An arginine on a helix near the target's N-terminus is the most distinctive feature of this site: a positive charge beside a greasy patch of proline and isoleucine, within reach of acidic side chains on a binder. The target was an S1 RNA-binding domain-containing protein from a bacterium, and the binder was an 81-residue helical minibinder. Structures and outcomes alike were computed, not measured, so every effect on binding described here is a prediction drawn from models.

Target sequence: MLSPEQIIERAKKWENVFDLYDNQRPINVIVERKVKEGYIVKLKDLDLNGYLKTKKKLEIDQEVEAVIITANYLTKKIELKPANSKINEKKIFKILKKSKKNNIPIKAKILNVMNGGFEISVFGQRGFIPPSHIPKKISENLFSHIGKEYPVYILRVNKENILASLRQIE

Starting design: KKKKKKKKKKKIAKIWYVAALYVFDIMEEVIKEMVEIVEEAEENGEIDEEEAEEIEEGLNKFGRELIKLELKLEEIYAKLQ

Co-folded model of the target and the binder:
């Protein structure tokens, strides 16, 4: 039976895991041992173990930058893959293209104000919201929205450009 | 008199804060047992793989909400001190 302090510490660790997962933010992991189709790793600074799925040859104690692809709190299972994998990018772009086709909004984080519009992050990929696609209420104070997350509709997606809208697309 | 009432309220708040954390921890153990039941049901053919994955995804989302509540309770408790 955990103490109250241990319950809170566990909750803080897993909130960080879910933040990394939700934002697809990379984390460094340390290779501990070889297993089938990958490695058991330790998530640096979180003192949690995970499974790094990769065909790359890695050495024990090697530090690798990875992204969480599965996080299950109940089973305590964390699955990761190496950061900047081309396979990961292909899956992300498939999701974005499906979102565009079906007019389904996707969560985006406002990174900066640029050319009167927003530079955004969508699943860790850079994108842009043109000024004409920003509602008047938001455009009255553009800088106040930096760091905030909004549902956006995908206008265009390719490897070099993601264009999105804060306006619902008909 | 106001100081005595305020100290008594802080004691009561701590008791319920600790109790709430233990209740949530017990709830986590219950849903862990539910995951085992779902996995056994899949092995026995009582539900298919898609049904099992859907149920386990819902239980994981519930677990994420428990974590949020634990952290929110700590925040509220800290403000009452």
């Amino acid at each position: 039976m955990l103490s109250p302090e241990q319950i809170i510490e566990r909750a803080k660790k897993w909130e960080n895991v879910f933040d990394l997962y939700d934002n697809q933010r990379p984390i460094n992991v340390i290779v501990e041992r070889k297993v089938k189709e990958g490695y058991i790793v330790k998530l640096k600074d979180l003192d949690l173990n995970g499974y790094l799925k990769t065909k790359k040859k890695l050495e024990i104690d090697q530090e690798v930058e990875a992204v969480i692809i599965t996080a299950n709190y109940l089973t305590k299972k964390i699955e990761l893959k190496p950061a900047n994998s081309k396979i990961n990018e292909k899956k992300i772009f498939k999701i974005l293209k499906k979102s565009k086709k079906n007019n389904i909004p996707i969560k985006a984080k406002i990174l900066n104000v640029m050319n009167g519009g927003f530079e955004i992050s969508v699943f860790g990929q850079r994108g842009f919201i043109p000024p004409s696609h920003i509602p008047k209420k938001i455009s009255e104070n553009l800088f106040s929205h930096i760091g905030k997350e909004y549902p956006v509709y995908i206008l265009r997606v390719n490897k070099e450009n993601i264009l999105a809208s804060l306006r619902q697309i008909e | 008199k106001k100081k005595k009432k305020k100290k008594k309220k802080k004691k009561i708040a701590k008791i319920w804060y600790v109790a709430a954390l233990y209740v949530f921890d017990i709830m986590e153990e219950v849903i862990k047992e539910m995951v085992e039941i779902v996995e056994e049901a899949e092995e026995n053919g009582e539900i298919d793989e898609e049904e099992a994955e859907e149920i386990e995804e819902g239980l994981n989302k519930f677990g994420r909400e428990l974590i949020k509540l634990e952290l929110k309770l700590e925040e509220i408790y800290a403000k009452l001190q």

The arginine is target Arg10. In the starting model, binder residues Asp25 and Glu28, both on helix 1, formed salt bridges with it, and Glu28 also hydrogen-bonded to target Tyr73. Nearby, binder Val18, Leu21 and Tyr22 covered target Pro4, with Leu21 and Tyr22 also reaching Ile7. Further along helix 1, binder Ile31 and Val35 rested on target Leu74, a loop residue. Helix 2 supplied Asn60, which hydrogen-bonded to the target backbone at Ala71 and Tyr73; Arg64, paired with target Asp22; and Ile67 and Leu71, which packed against the target helix around Ala11.

The first variant carried R64E, on binder helix 2, and was inferior by the score to the starting design, which was retained. Arg64 had packed on target Phe18 and formed a salt bridge with Asp22. Glu64 still packed on Phe18 but placed a negative charge near Asp22, and this repulsion probably contributed to the loss. New salt bridges from binder Glu53 to target Lys90 and Lys94 did not make up for it.

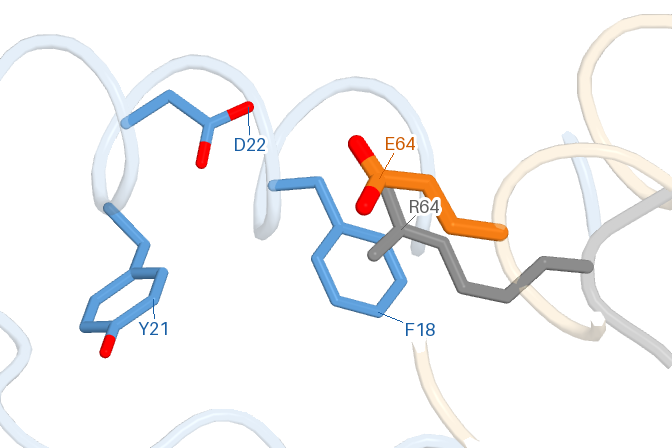
Close-up of R64E, with the old side chain in gray, the new one in orange and target residues Phe18, Tyr21 and Asp22 in blue. Here and below, any dashes link polar atoms that lie close in one sampled model; the text counts only contacts that most of the models share.

Next came a triple variant, Y22W, R64A and I67L. It was expected to be a much weaker binder, and the starting design stayed in place. Tyr22 had packed on target Met1, Pro4 and Ile7, Arg64 had paired with Asp22, and Ile67 had sat against Ala11, Phe18 and Tyr73. The model gave no reliable placement for the new complex, so its contacts cannot be read. Alanine has no charge to offer Asp22, but the share of each substitution remains unknown.

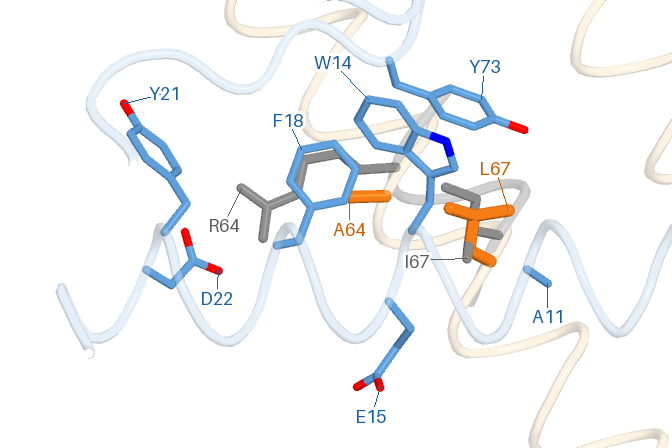
Close-up of I67L and R64A, with target residues Ala11, Trp14, Glu15, Phe18, Tyr21, Asp22 and Tyr73.

The single substitution D25E, on helix 1, was predicted to improve binding and became the best design so far. Glu25 kept both contacts of Asp25, packing on target Ile7 and the salt bridge with Arg10. Elsewhere, the Tyr22 side chain gained a hydrogen bond to the backbone of target Leu2, while Glu70 lost its packing on Ile7 and Glu74 its salt bridge with Lys12. The longer acidic side chain may suit this spot better, though the contacts at the position itself do not show why.

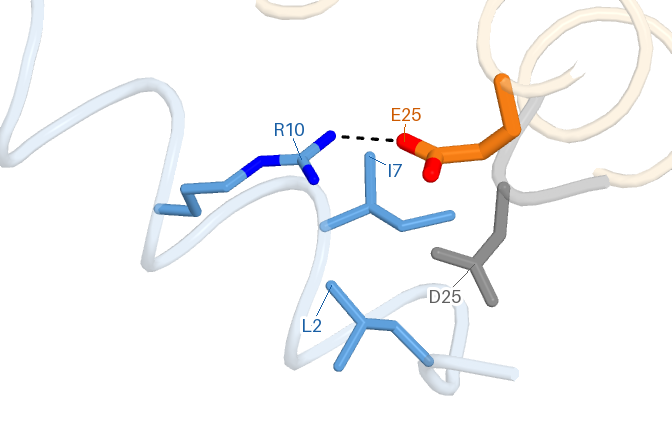
Close-up of D25E, with target residues Leu2, Ile7 and Arg10.

L21E, R64H and E70I were then combined on that design, and the set was predicted to be highly damaging; it was not kept. Leu21 had packed on target Pro4, Ile7 and Ile8, whereas Glu21 made no steady contact. A charged side chain is a poor match for that nonpolar patch, which likely contributed. His64 hydrogen-bonded to Glu15 and kept its packing on Phe18, but the salt bridge with Asp22 was gone. Residue 70 made only slight contacts before and after. Val18 also lost its packing on Pro4. The individual effects cannot be separated.

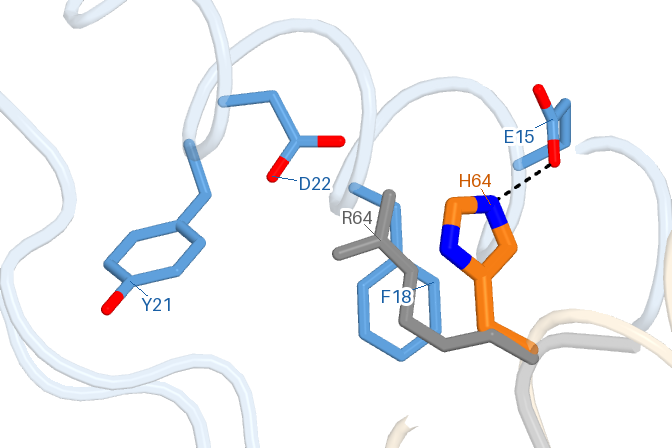
Close-up of R64H, with target residues Glu15, Phe18, Tyr21 and Asp22.

K14R, near the start of helix 1, was predicted to be tolerated, scoring about the same as the best design so far, and was not carried forward. Lys14 had no steady contact with the target; Arg14 formed a salt bridge with target Glu5. That extra charge pair apparently added little to the predicted binding.

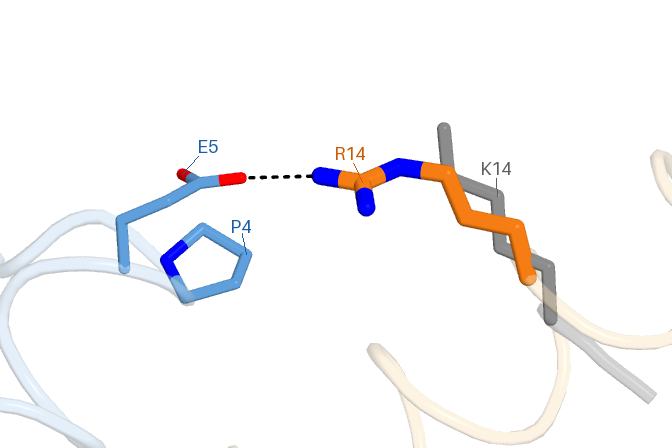
Close-up of K14R, with target residues Pro4 and Glu5.

Another triple variant joined L21F, R64Y and L71I. By the score it was far inferior, and the D25E design remained the reference. Phe21 packed on the same target residues as Leu21 (Pro4, Ile7 and Ile8), and Ile71 on the same ones as Leu71 (Ala11, Lys12 and Glu15). Tyr64 still packed on Phe18 but, being uncharged, could not replace the salt bridge with Asp22. Tyr22 also lost its packing on Ile7 and its hydrogen bond to the Leu2 backbone. These losses may explain part of the drop, but not which substitution caused it.

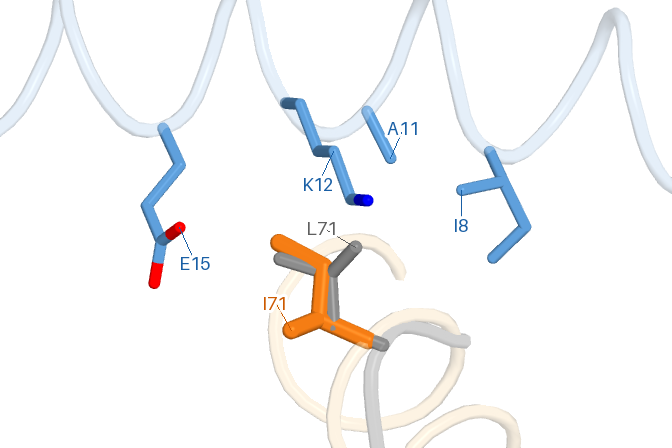
Close-up of L71I, with target residues Ile8, Ala11, Lys12 and Glu15.

I31L, K32R and L69I were introduced together, and the combination was predicted to be advantageous. All three were carried forward in a new best design so far. Leu31 packed on target Leu74 just as Ile31 had, and residue 69, on helix 2, had no steady target contact in either form. The visible change was at position 32: Lys32 had only grazed Leu74, whereas the Arg32 side chain hydrogen-bonded to its backbone, despite lying near the like charge of target Lys76. That bond is a plausible source of the gain, but the three were never tested apart.

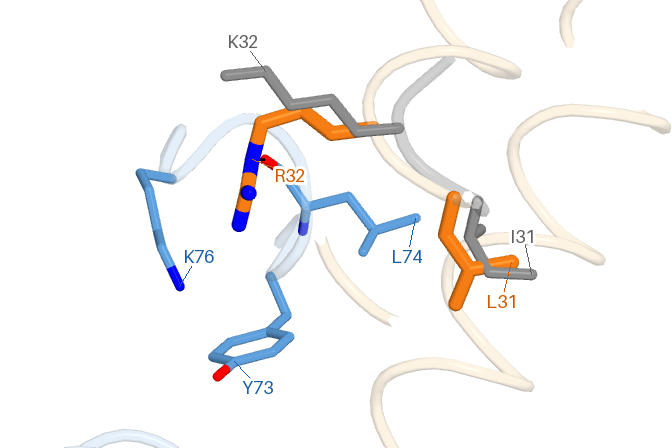
Close-up of K32R and I31L, with target residues Tyr73, Leu74 and Lys76.

The variant with V18N, E70D and L71F was expected to be a far weaker binder and was set aside. Val18 had packed on target Pro4, and Leu71 on Ala11, Lys12 and Glu15, while Glu70 had made only light contacts. No dependable placement emerged, so the new contacts are unknown. Polar asparagine is a doubtful replacement for valine against proline, but the blame cannot be assigned.

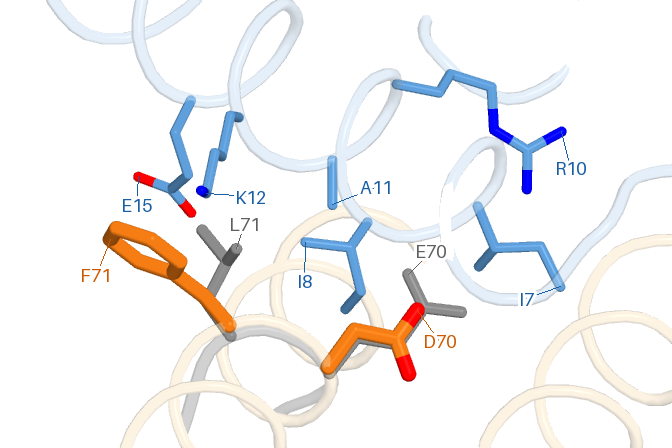
Close-up of L71F and E70D, with target residues Ile7, Ile8, Arg10, Ala11, Lys12 and Glu15.

With E25D, V35Y and L59S, the design was predicted to bind less well, and the best design so far was unchanged. Asp25 retained the packing on target Ile7 and the salt bridge with Arg10. Tyr35 packed on Thr75 instead of Leu74, and Ser59 touched Leu74 as lightly as Leu59 had. Leu31 lost its packing on Leu74, and Arg32 lost its hydrogen bond to that residue's backbone. Weaker engagement of the Leu74 loop is a reasonable explanation, without identifying one culprit.

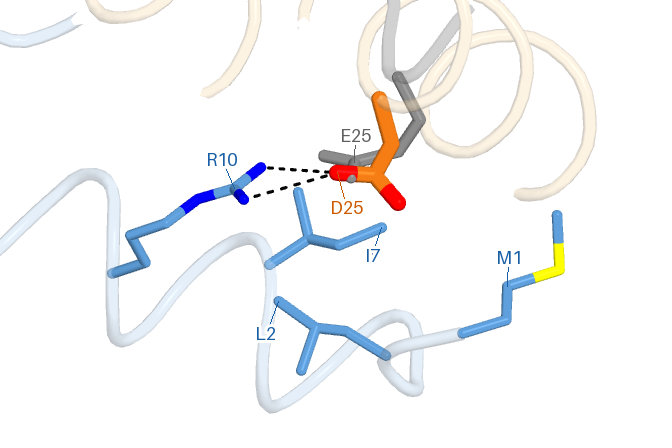
Close-up of E25D, with target residues Met1, Leu2, Ile7 and Arg10.

R32H, E57M and R64T made up the following variant, which was far inferior by the score and was not adopted. His32 only brushed target Leu74 and Thr75, without the backbone hydrogen bond of Arg32. Thr64 packed on Phe18 but, lacking a charge, lost the salt bridge with Asp22. Met57 made no steady contact, where Glu57 had barely reached Lys98. Losing two polar anchors probably hurt, although their shares are unresolved.

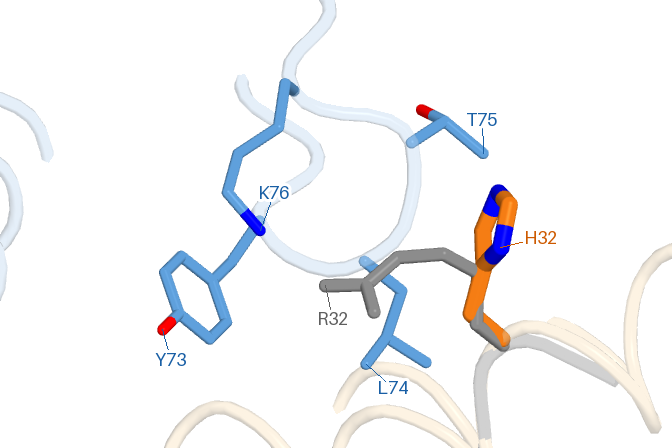
Close-up of R32H, with target residues Tyr73, Leu74, Thr75 and Lys76.

G63A, on helix 2, was predicted to be neutral, and the best design so far was left as it stood. Gly63 had lightly touched target Tyr73; Ala63 packed on Leu74, and Arg32 gained packing there too. The added methyl group evidently fitted, but these small nonpolar contacts brought no clear predicted benefit.

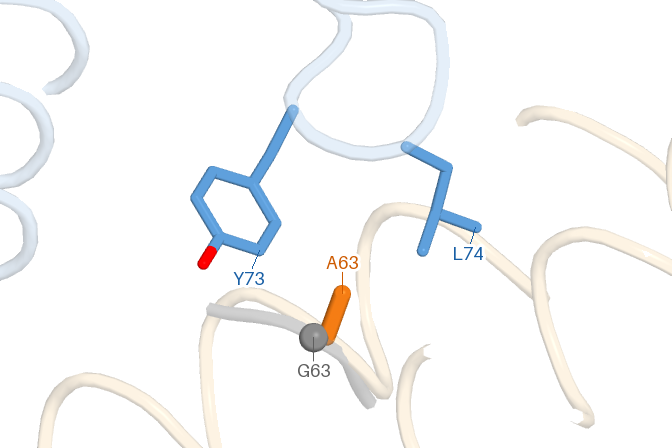
Close-up of G63A, with target residues Tyr73 and Leu74.

N60D, R64K and I67V were predicted to impair binding, and none was retained. Asn60 had hydrogen-bonded to the backbone of target Ala71 and Tyr73 and packed on Asn72; Asp60 kept only slight contacts in that area. Lys64 packed on Phe18 but showed no salt bridge with Asp22, despite its positive charge. Val67 still packed on Ala11 and Tyr73, and also on Phe18. The lost polar contacts may account for the decline, in proportions that cannot be known.

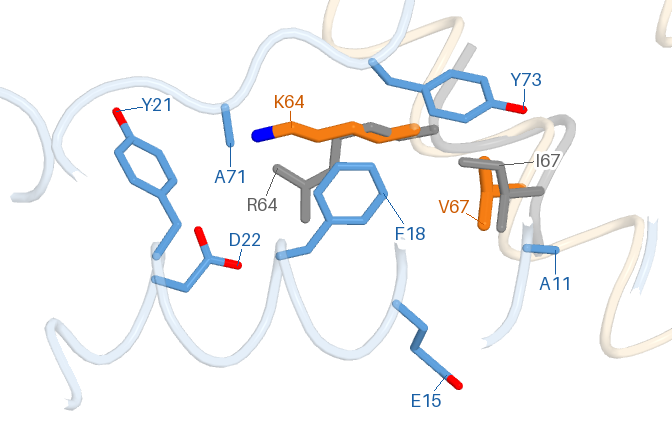
Close-up of I67V and R64K, with target residues Ala11, Glu15, Phe18, Tyr21, Asp22, Ala71 and Tyr73.

The substitutions E57D, I67E and L71K gave a variant predicted to be severely damaging, so the reference did not change. Ile67 had packed on target Ala11 and Tyr73, and Leu71 on Ala11, Lys12 and Glu15. The model could not place the new complex with confidence. Putting two charges where nonpolar side chains had packed is a likely contributor, but the model cannot show it directly.

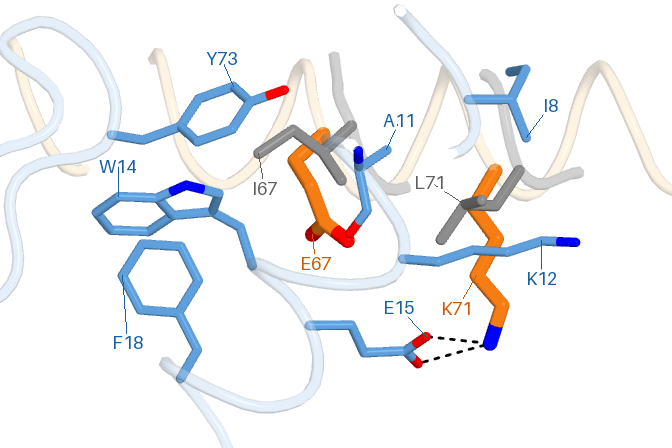
Close-up of I67E and L71K, with target residues Ile8, Ala11, Lys12, Trp14, Glu15, Phe18 and Tyr73.

Y17L, a lone substitution on helix 1, was expected to be a weaker binder and was rejected. Tyr17 had made slight contact with target Ile8, and Leu17 made none that was steady. The smaller side chain may simply reach less far, but so faint a contact does not fully explain the result.

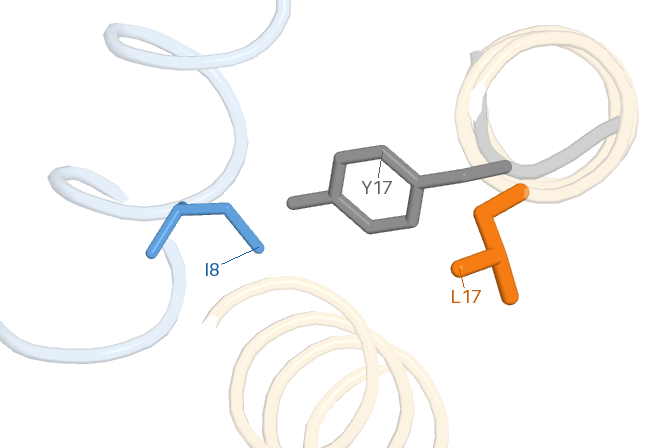
Close-up of Y17L, with target residue Ile8.

On helix 2, N60M, K61L and L71F were tried together. The variant was far inferior by the score, leaving the best design so far in place. Asn60 had held the backbone of target Ala71 and Tyr73, Lys61 had just touched Asn102, and Leu71 had packed on Ala11, Lys12 and Glu15. Again no trustworthy placement was obtained. Methionine cannot reproduce asparagine's hydrogen bonds, which may be part of the reason.

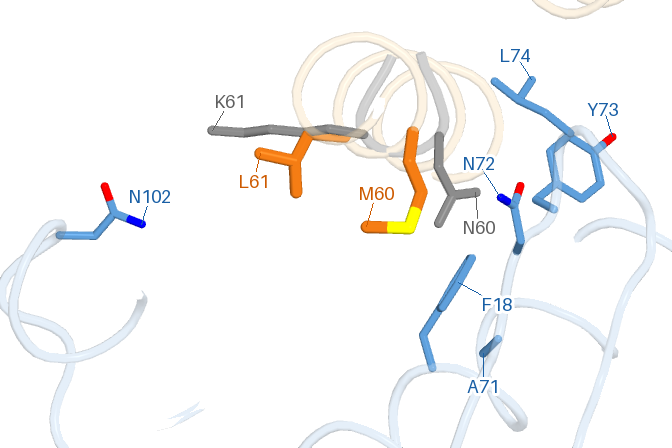
Close-up of N60M and K61L, with target residues Phe18, Ala71, Asn72, Tyr73, Leu74 and Asn102.

E28D, E53T and E57W formed a variant predicted to impair binding, and it was not carried forward. Asp28 preserved the salt bridge with target Arg10 and both the hydrogen bond and packing on Tyr73. Thr53, which is uncharged, lost the salt bridge that Glu53 had made with Lys94, and Trp57 found no steady contact. The missing charge pair is one possible cause, not an isolated one.

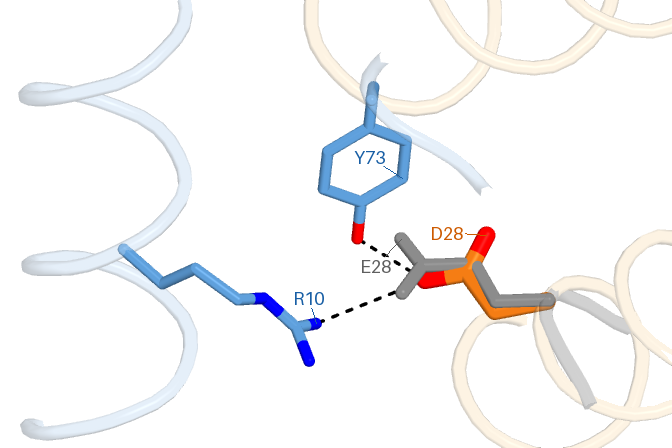
Close-up of E28D, with the old binder laid onto the new pose and target residues Arg10 and Tyr73.

L59K, a single substitution on helix 2, was predicted to be strongly damaging, and the best design so far was kept. Leu59 had lightly touched target Leu74; Lys59 lightly touched Asn72, and the whole binder shifted. Val18 and Leu21 lost their packing on Pro4, and Leu21 also lost Ile8, while Asn60 and Leu66 made new contacts. A charged side chain appears unsuitable here, probably because it disturbs the binder's placement more than any single contact.

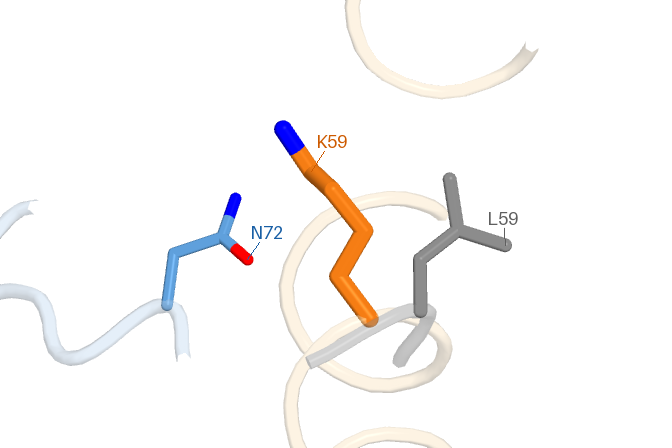
Close-up of L59K, with the old binder laid onto the new pose and target residue Asn72.

The overall best was therefore the design carrying D25E, I31L, K32R and L69I, predicted to be a far stronger binder than the starting design.

Final design: KKKKKKKKKKKIAKIWYVAALYVFEIMEEVLREMVEIVEEAEENGEIDEEEAEEIEEGLNKFGRELIKIELKLEEIYAKLQ

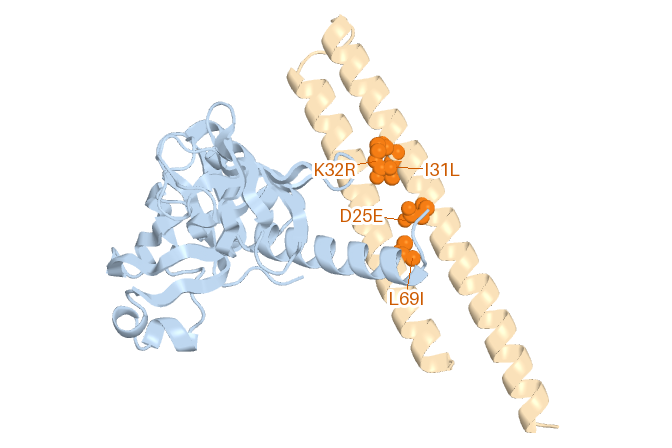
The whole final complex, with the target in pale blue, the binder in pale orange and the side chains that differ from the start as orange spheres.

The predictions favor a binder that matches three features of this target. Around Pro4, Ile7 and Ile8, they favor nonpolar side chains at binder positions 18 and 21, with Tyr22 alongside; the variants with Asn18 or Glu21 fared much worse, though always in company with other changes. Opposite Arg10, they favor acids at 25 and 28. Glutamate was better than aspartate at 25 when tested alone, while the preference at 28 is less certain.

On helix 2, the predictions favor arginine at 64, where it can both pack on Phe18 and pair with Asp22. Glutamate alone was worse there, and every other replacement belonged to a losing combination. Leucine at 71 and isoleucine at 67 suit the surface around Ala11, and charges there are best avoided. Asn60 appears valuable for holding the backbone at Ala71 and Tyr73.

At the Leu74 loop, nonpolar residues at 31 and 35 with arginine at 32 look favorable, though the gain at 31 and 32 was never divided between them. Even lightly touching positions deserve care: Tyr17 and Leu59 each proved sensitive when changed alone, and a lysine at 59 is particularly unfavorable in the models. Extra contacts at the margins, such as those from Arg14 or Ala63, brought no clear predicted gain.